Mutating a nanobody against TFB5

The target was general transcription and DNA repair factor IIH subunit TFB5, from Sordariomycetes.

Target sequence: MPKARRGVLIECDPSIKSIIMNIDSENNEYILHDLDDTHLVIQENKIQDLKRKLDDRLKETVQEIERDSDSDRDVKDGKGR

Starting nanobody, numbered sequentially like the target: QVQLQESGGGLVQAGGSLRLSCKASGIFRDIDVMTWYRQAPGKERELVALIDSEGYTVTVDSVKGRFTISRDNVQNTVYLEMNNLKPEDTAVYYCNAKNYRYGLQYWGQGTQVTVSS

Backbone model:
């Protein structure tokens, strides 16, 4: 049985690809192949770690709004809800 | 300095099979990944399948189970075996080769595949 390096093909728009390229630039540990503007092959054993880091990058700008909004009233310093 | 020569395209009825070949020739260099793309009239070019220097392959979901990519390292040739062809597979198929160390990319001229119903 041949041992082959395994990857996951992902399709994403160029802005998301750019973020992934930035994450990969520090250690070059995620990307097996950079195919075109919307396609990458990511190491299979690294895909979950990459997803986590990507989610963290994307959530940092959104989560500040939702953290304190449990009601659409009584929000003092923001319009929250 | 790598030249890619595609062959094997043609007209086939739905349900039929074709095997495309992409032969790499010219000044010898390591090729890290070979890829098939296709472009139908009025549509953007789309990825179909790839094979890397270690023999790892990927096919896109729309052709998974019907298309198989393989490589003959002695002949420097990559094959795309296409089975159970459908009219939506009609396109010009392009072979692409990349060398990452030198940042080189090569394209073939394309081969027409036409699937009639």
């Amino acid at each position: 049985m041949p041992k082959a390096r395994r990857g996951v093909l992902i399709e994403c728009d160029p802005s998301i690809k750019s973020i992934i390229m930035n994450i990969d630039s520090e250690n070059n540990e995620y990307i097996l192949h950079d195919l075109d503007d919307t396609h990458l092959v990511i190491q299979e054993n690294k895909i979950q770690d990459l997803k986590r880091k990507l989610d963290d990058r994307l959530k940092e700008t959104v989560q500040e709004i939702e953290r304190d909004s449990d009601s659409d009233r009584d929000v003092k310093d923001g319009k929250g809800r | 300095q790598v030249q890619l020569q595609e062959s094997g395209g043609g007209l086939v009825q739905a349900g039929g099979s074709l095997r495309l070949s992409c032969k790499a020739s010219g000044i010898f260099r390591d090729i890290d990944v070979m890829t098939w793309y296709r472009q139908a009239p009025g549509k953007e070019r789309e990825l179909v399948a790839l094979i890397d220097s270690e023999g790892y392959t990927v096919t896109v979901d729309s052709v998974k189970g019907r298309f198989t990519i393989s490589r003959d390292n002695v002949q420097n040739t990559v094959y795309l075996e296409m089975n159970n062809l459908k009219p939506e597979d009609t396109a010009v198929y392009y072979c692409n080769a990349k060398n990452y160390r030198y940042g080189l990319q090569y394209w073939g001229q394309g081969t027409q595949v036409t699937v009639s119903s």

All structures and binding effects here were predicted by computer, not measured.

The first round put arginine in place of Val33, a CDR1 residue that rested against the target's His33. Predicted binding was weaker than for the starting nanobody, which served as the reference. No reliable bound structure emerged. A long, charged side chain may have been hard to fit where a small nonpolar one had sat.

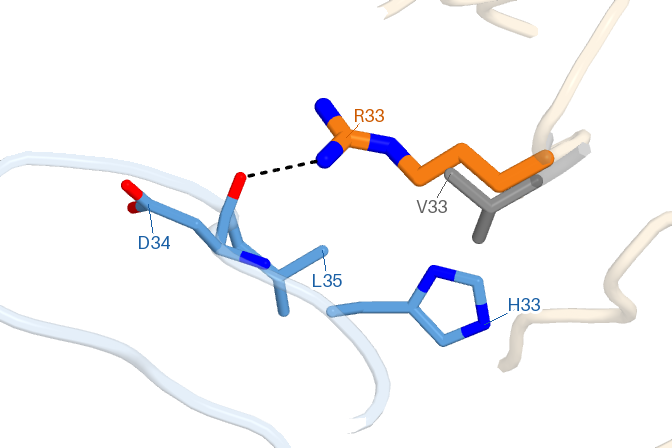
Arginine in place of Val33 near the target's His33 and Leu35, with the old side chain gray, the new one orange and target residues blue. In every panel, a dashed line is a polar contact in that particular model; the discussion ignores those that don't recur across predictions.

Next came arginine in place of Tyr56 in CDR2. The tyrosine lay against the target's Arg6, Gly7 and Val41 and hydrogen-bonded to the Gly7 backbone. The mutation was predicted to be tolerated, without gain, so the reference stayed. The arginine touched the target's Arg5 and Leu32 and bonded to the Arg5 backbone, a benefit perhaps offset by the nearby like charge.

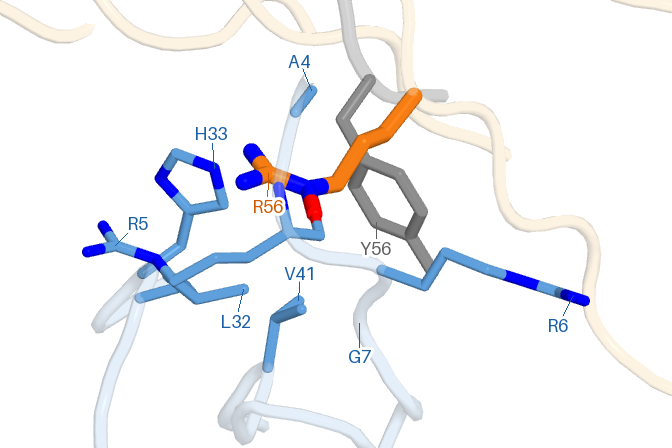
Arginine in place of Tyr56, with the target's Arg5, Gly7 and Leu32.

Round three combined CDR2 mutations: phenylalanine in place of Leu50, which contacted the target's Leu35; glycine in place of Glu54, which grazed its Arg5; and tryptophan in place of Tyr56. Predicted binding hardly changed, and none was kept. Phe50 reached the target's Leu35 and Val41, Trp56 held only Arg6, and Gly54 made no lasting contact. The nanobody's Val33 shifted from His33 to Leu35. Gains and losses may have cancelled.

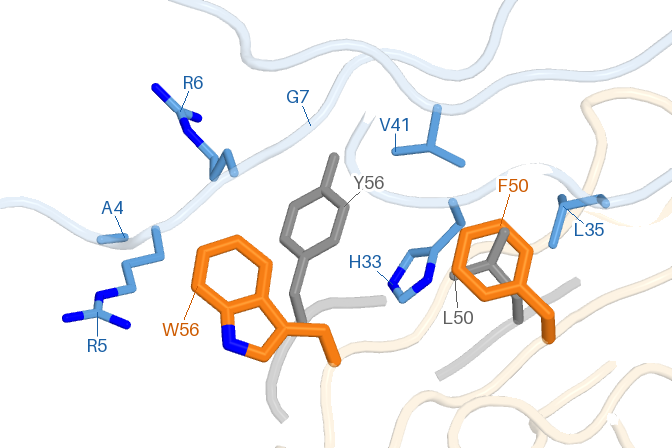
Tryptophan in place of Tyr56 and phenylalanine in place of Leu50, with the target's Arg6, Leu35 and Val41.

Round four tried isoleucine in place of Val33, beside the target's His33. This was predicted to be damaging, and the complex could not be modelled confidently. Isoleucine is just one carbon larger, so together with the arginine result this suggested little spare room.

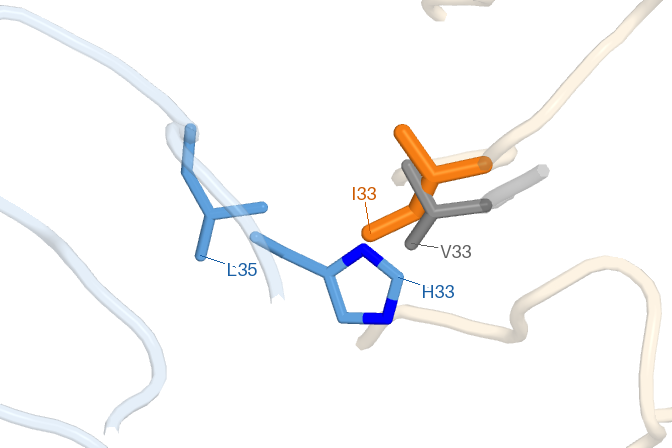
Isoleucine in place of Val33, near the target's His33 and Leu35.

Isoleucine in place of Lys98 followed. This CDR3 lysine leaned on the target's Leu35 and hydrogen-bonded to its backbone. Predicted binding weakened, leaving no dependable arrangement to inspect. An isoleucine side chain cannot donate that bond, a likely reason.

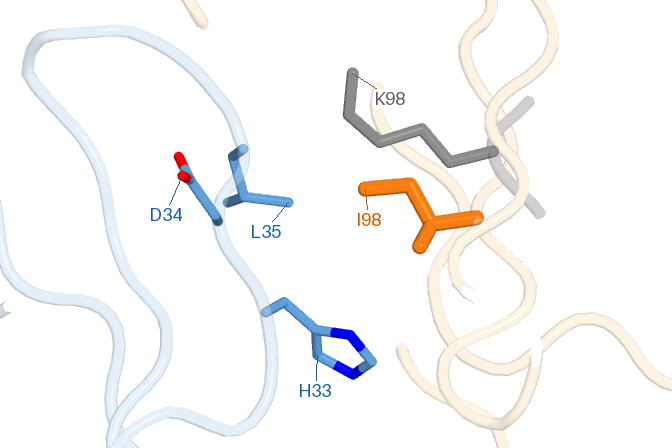
Isoleucine in place of Lys98, with the target's His33, Asp34 and Leu35.

Round six brought serine in place of Val33, tyrosine in place of Leu50 and asparagine in place of Lys98. The original residues met the target's His33 and Leu35. The set was predicted to be damaging, and its placement was uncertain. Packing around those target residues may have suffered, but no single mutation could be blamed.

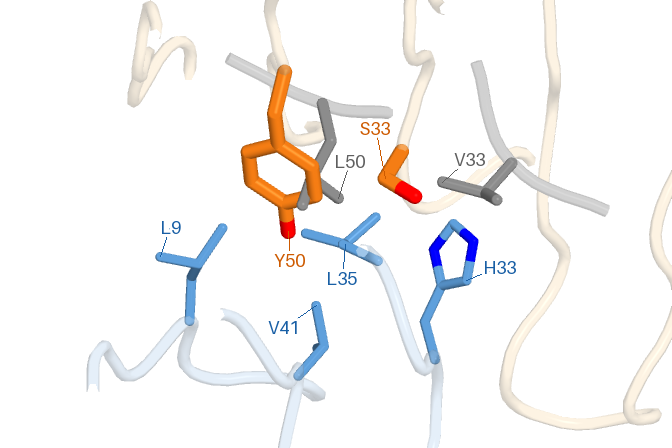
Tyrosine in place of Leu50 and serine in place of Val33, near the target's His33, Leu35 and Val41.

Round seven put glutamate in place of Tyr56, replacing the ring that covered the target's Arg6, Gly7 and Val41. Predicted binding was about the same, and the reference stood. The glutamate only brushed the target's Lys3, Arg5 and Arg6, while the nanobody's Val33 gained contact with Leu35. Loose attraction to this basic stretch may have compensated for the lost packing.

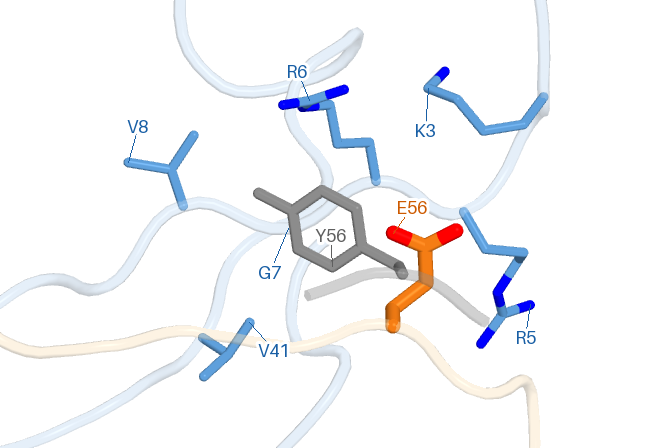
Glutamate in place of Tyr56, with the target's Lys3, Arg5 and Arg6.

Round eight tested phenylalanine in place of Tyr100, a CDR3 residue that both lay against and hydrogen-bonded to the target's His33. The result was weaker predicted binding, with no trustworthy model of the complex. Only a hydroxyl had been removed, which pointed to its hydrogen bond as valuable.

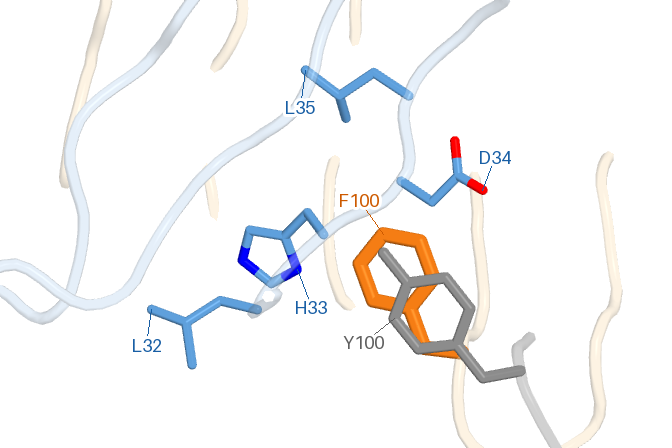
Phenylalanine in place of Tyr100, near the target's His33 and Asp34.

Round nine made the same exchange in CDR2, phenylalanine in place of Tyr56, whose contacts included the bond to the target's Gly7 backbone. Predicted binding was stronger, and this variant became the reference. The ring still covered the target's Arg6, Gly7 and Val41, without the bond. That bond appeared dispensable, though the contacts did not explain the gain.

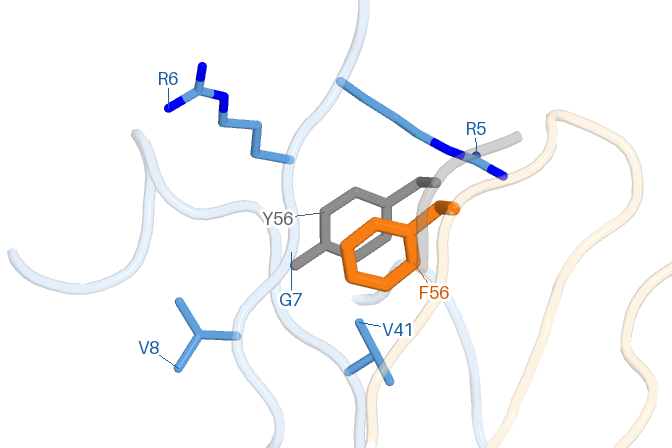
Phenylalanine in place of Tyr56, with the target's Arg6, Gly7 and Val41.

Round ten added aspartate in place of Val58, a CDR2 residue touching the target's Leu9. It was predicted to be advantageous and joined Phe56 in the reference. Asp58 still touched Leu9, while the nanobody's Leu50 moved from the target's Leu35 onto Leu9 and Val41. A charge is an unlikely partner for leucine, so the benefit may have come from this repacking.

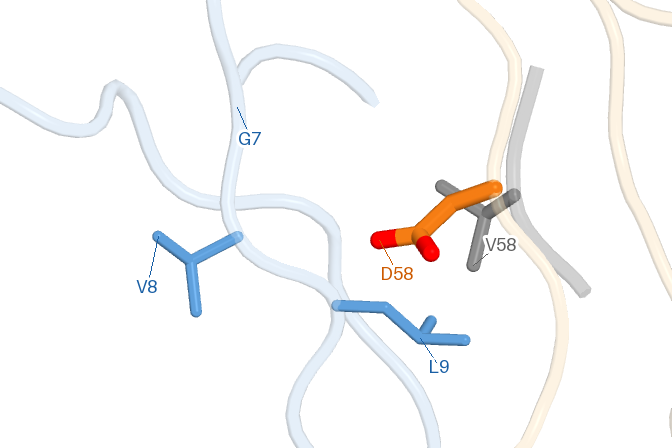
Aspartate in place of Val58, beside the target's Val8 and Leu9.

Round eleven introduced methionine in place of Phe28 in CDR1, with aspartate in place of Asn99 and asparagine in place of Gly103 in CDR3. None of the old residues consistently touched the target. The set was predicted to be tolerated but was not adopted. The replacements also stayed clear, probably explaining the lack of effect.

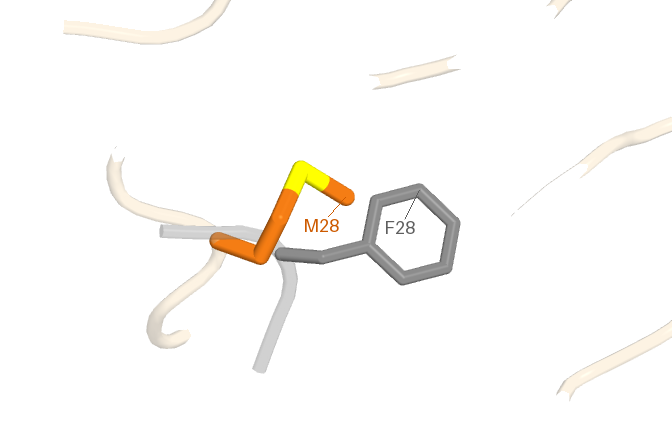
Methionine in place of Phe28, with the old binder overlaid on the new pose and no target residue close enough to draw.

Round twelve put lysine in place of Leu50, by then nestled against the target's Leu9 and Val41. Predicted binding was far weaker, and no convincing complex formed. Burying a charge among these nonpolar side chains was probably costly.

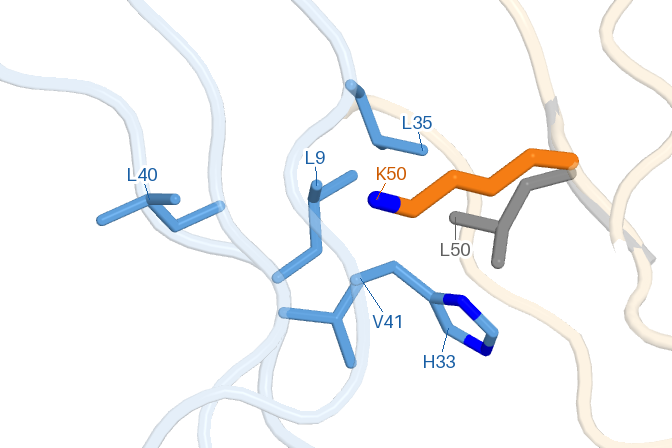
Lysine in place of Leu50, overlaid on the earlier design's pose, with the target's Leu9, Leu35 and Val41.

Then came serine in place of Asp52, a CDR2 residue that contacted and hydrogen-bonded to the target's His33. The mutation was predicted to be damaging. Serine kept the contact but lost the bond, suggesting that the histidine favored the longer reach and stronger acceptor of a carboxylate.

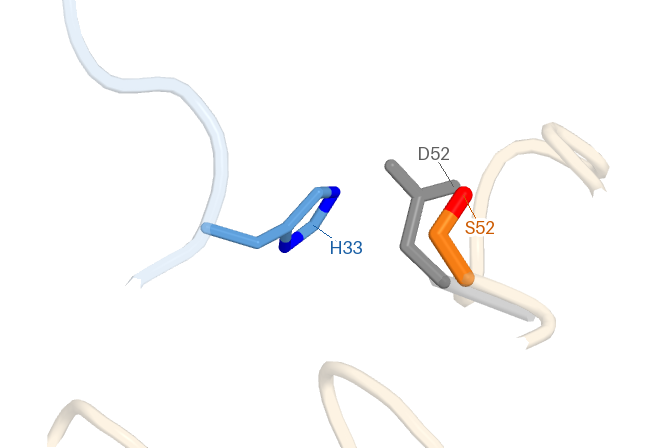
Serine in place of Asp52, beside the target's His33.

Round fourteen combined glutamine in place of Val33, methionine in place of Thr35 in CDR1, and tryptophan in place of Glu54. The valine touched the target's His33 and Leu35, the threonine skimmed Leu35, and the glutamate had no regular partner. Predicted binding became far weaker, with no credible structure. Each replacement was larger, so crowding was plausible, though its source was not isolated.

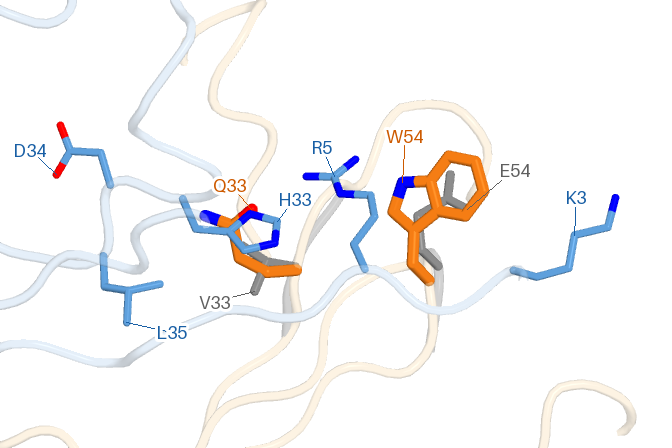
Glutamine in place of Val33 and tryptophan in place of Glu54, with the target's Arg5, His33 and Leu35.

Round fifteen used isoleucine in place of Leu50, methionine in place of Lys98 and phenylalanine in place of Tyr100. The leucine met the target's Leu9 and Val41, while the lysine and tyrosine bonded to its Leu35 backbone and His33, respectively. Predicted binding was weaker. Ile50 and Met98 touched the target's Leu35, which the nanobody's Val33 no longer reached, and Phe100 touched His33 and Asp34. Both hydrogen bonds were gone, and nonpolar contact apparently did not compensate.

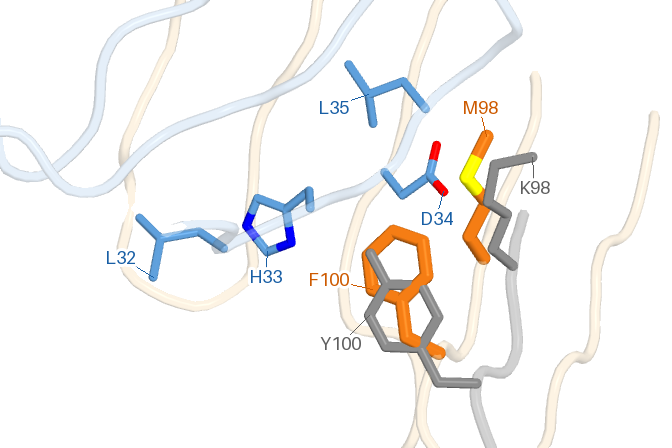
Phenylalanine in place of Tyr100 and methionine in place of Lys98, with the target's His33, Asp34 and Leu35.

Round sixteen put serine in place of Arg29 in CDR1, tyrosine in place of Phe56, and alanine in place of Leu104 in CDR3. Only the phenylalanine had steady target contacts, with Gly7 and Val41. The combination was predicted to be advantageous and became the reference. Tyr56 kept those contacts and restored the Gly7 backbone bond, while Ser29 and Ala104 stayed off the target. The nanobody's framework Tyr37 lost a bond to the target's Leu35 backbone. Since removing the hydroxyl at position 56 had earlier helped, tyrosine alone could not be credited.

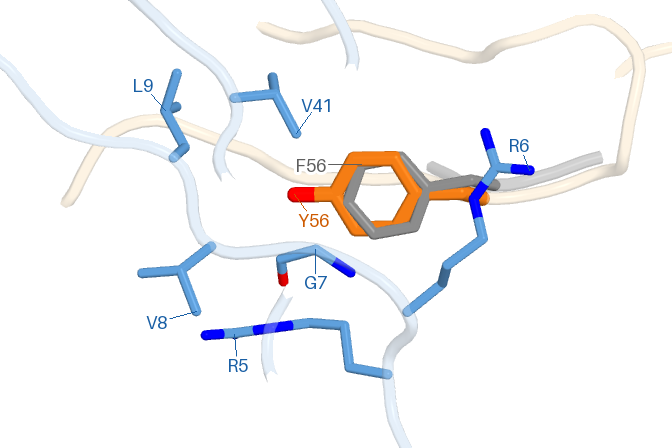
Tyrosine in place of Phe56, with the target's Gly7 and Val41.

Round seventeen tested aspartate in place of Asn99 alone, at a position without lasting target contact. Predicted binding stayed level, and the mutation was not kept. Asp99 likewise found no partner, and the nanobody's Tyr37 regained its bond to the target's Leu35 backbone without evident benefit.

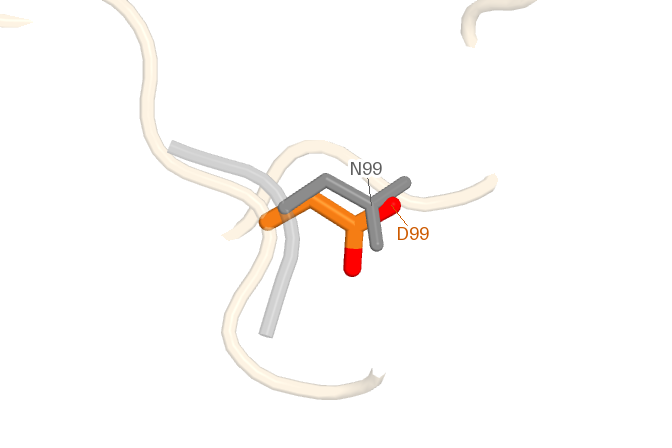
Aspartate in place of Asn99, with no target residue close enough to draw.

The best design came from round sixteen, carrying serine in place of Arg29, aspartate in place of Val58 and alanine in place of Leu104. Its predicted binding was far stronger than the starting nanobody's, with moderate confidence in the modelled interface.

Final sequence: QVQLQESGGGLVQAGGSLRLSCKASGIFSDIDVMTWYRQAPGKERELVALIDSEGYTDTVDSVKGRFTISRDNVQNTVYLEMNNLKPEDTAVYYCNAKNYRYGAQYWGQGTQVTVSS

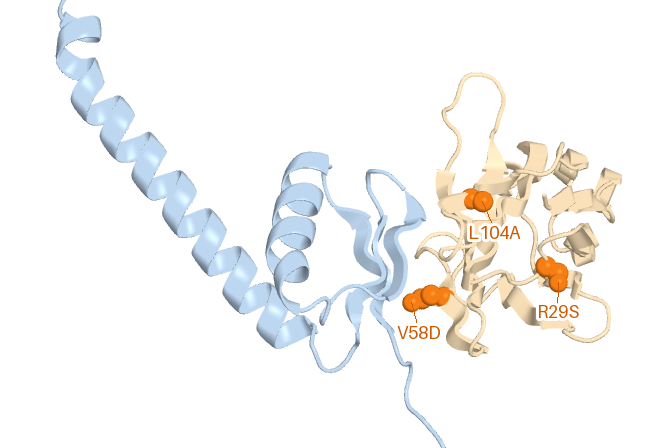
The whole final complex, with the target pale blue, the nanobody pale orange and side chains that differ from the start as orange spheres.

The predictions favored a binder that surrounded the target's His33 with a compact Val33 and hydrogen bonds from Asp52 and Tyr100, while Lys98 bonded to the target's Leu35 backbone. They favored a nonpolar Leu50 against the target's Leu9 and Val41, and aspartate over valine at position 58. Binder position 56 was permissive, though the leading designs had phenylalanine or tyrosine over the target's Gly7 and Val41. The framework also contributed contacts, never tested by mutation: Tyr37 bonded to the target's Asp36, and Leu47 lay against its Leu9, Leu35 and His39. The changes to avoid, by these predictions, were a larger side chain at binder position 33, a positive charge at 50, and loss of the hydrogen-bonding groups at 52, 98 and 100.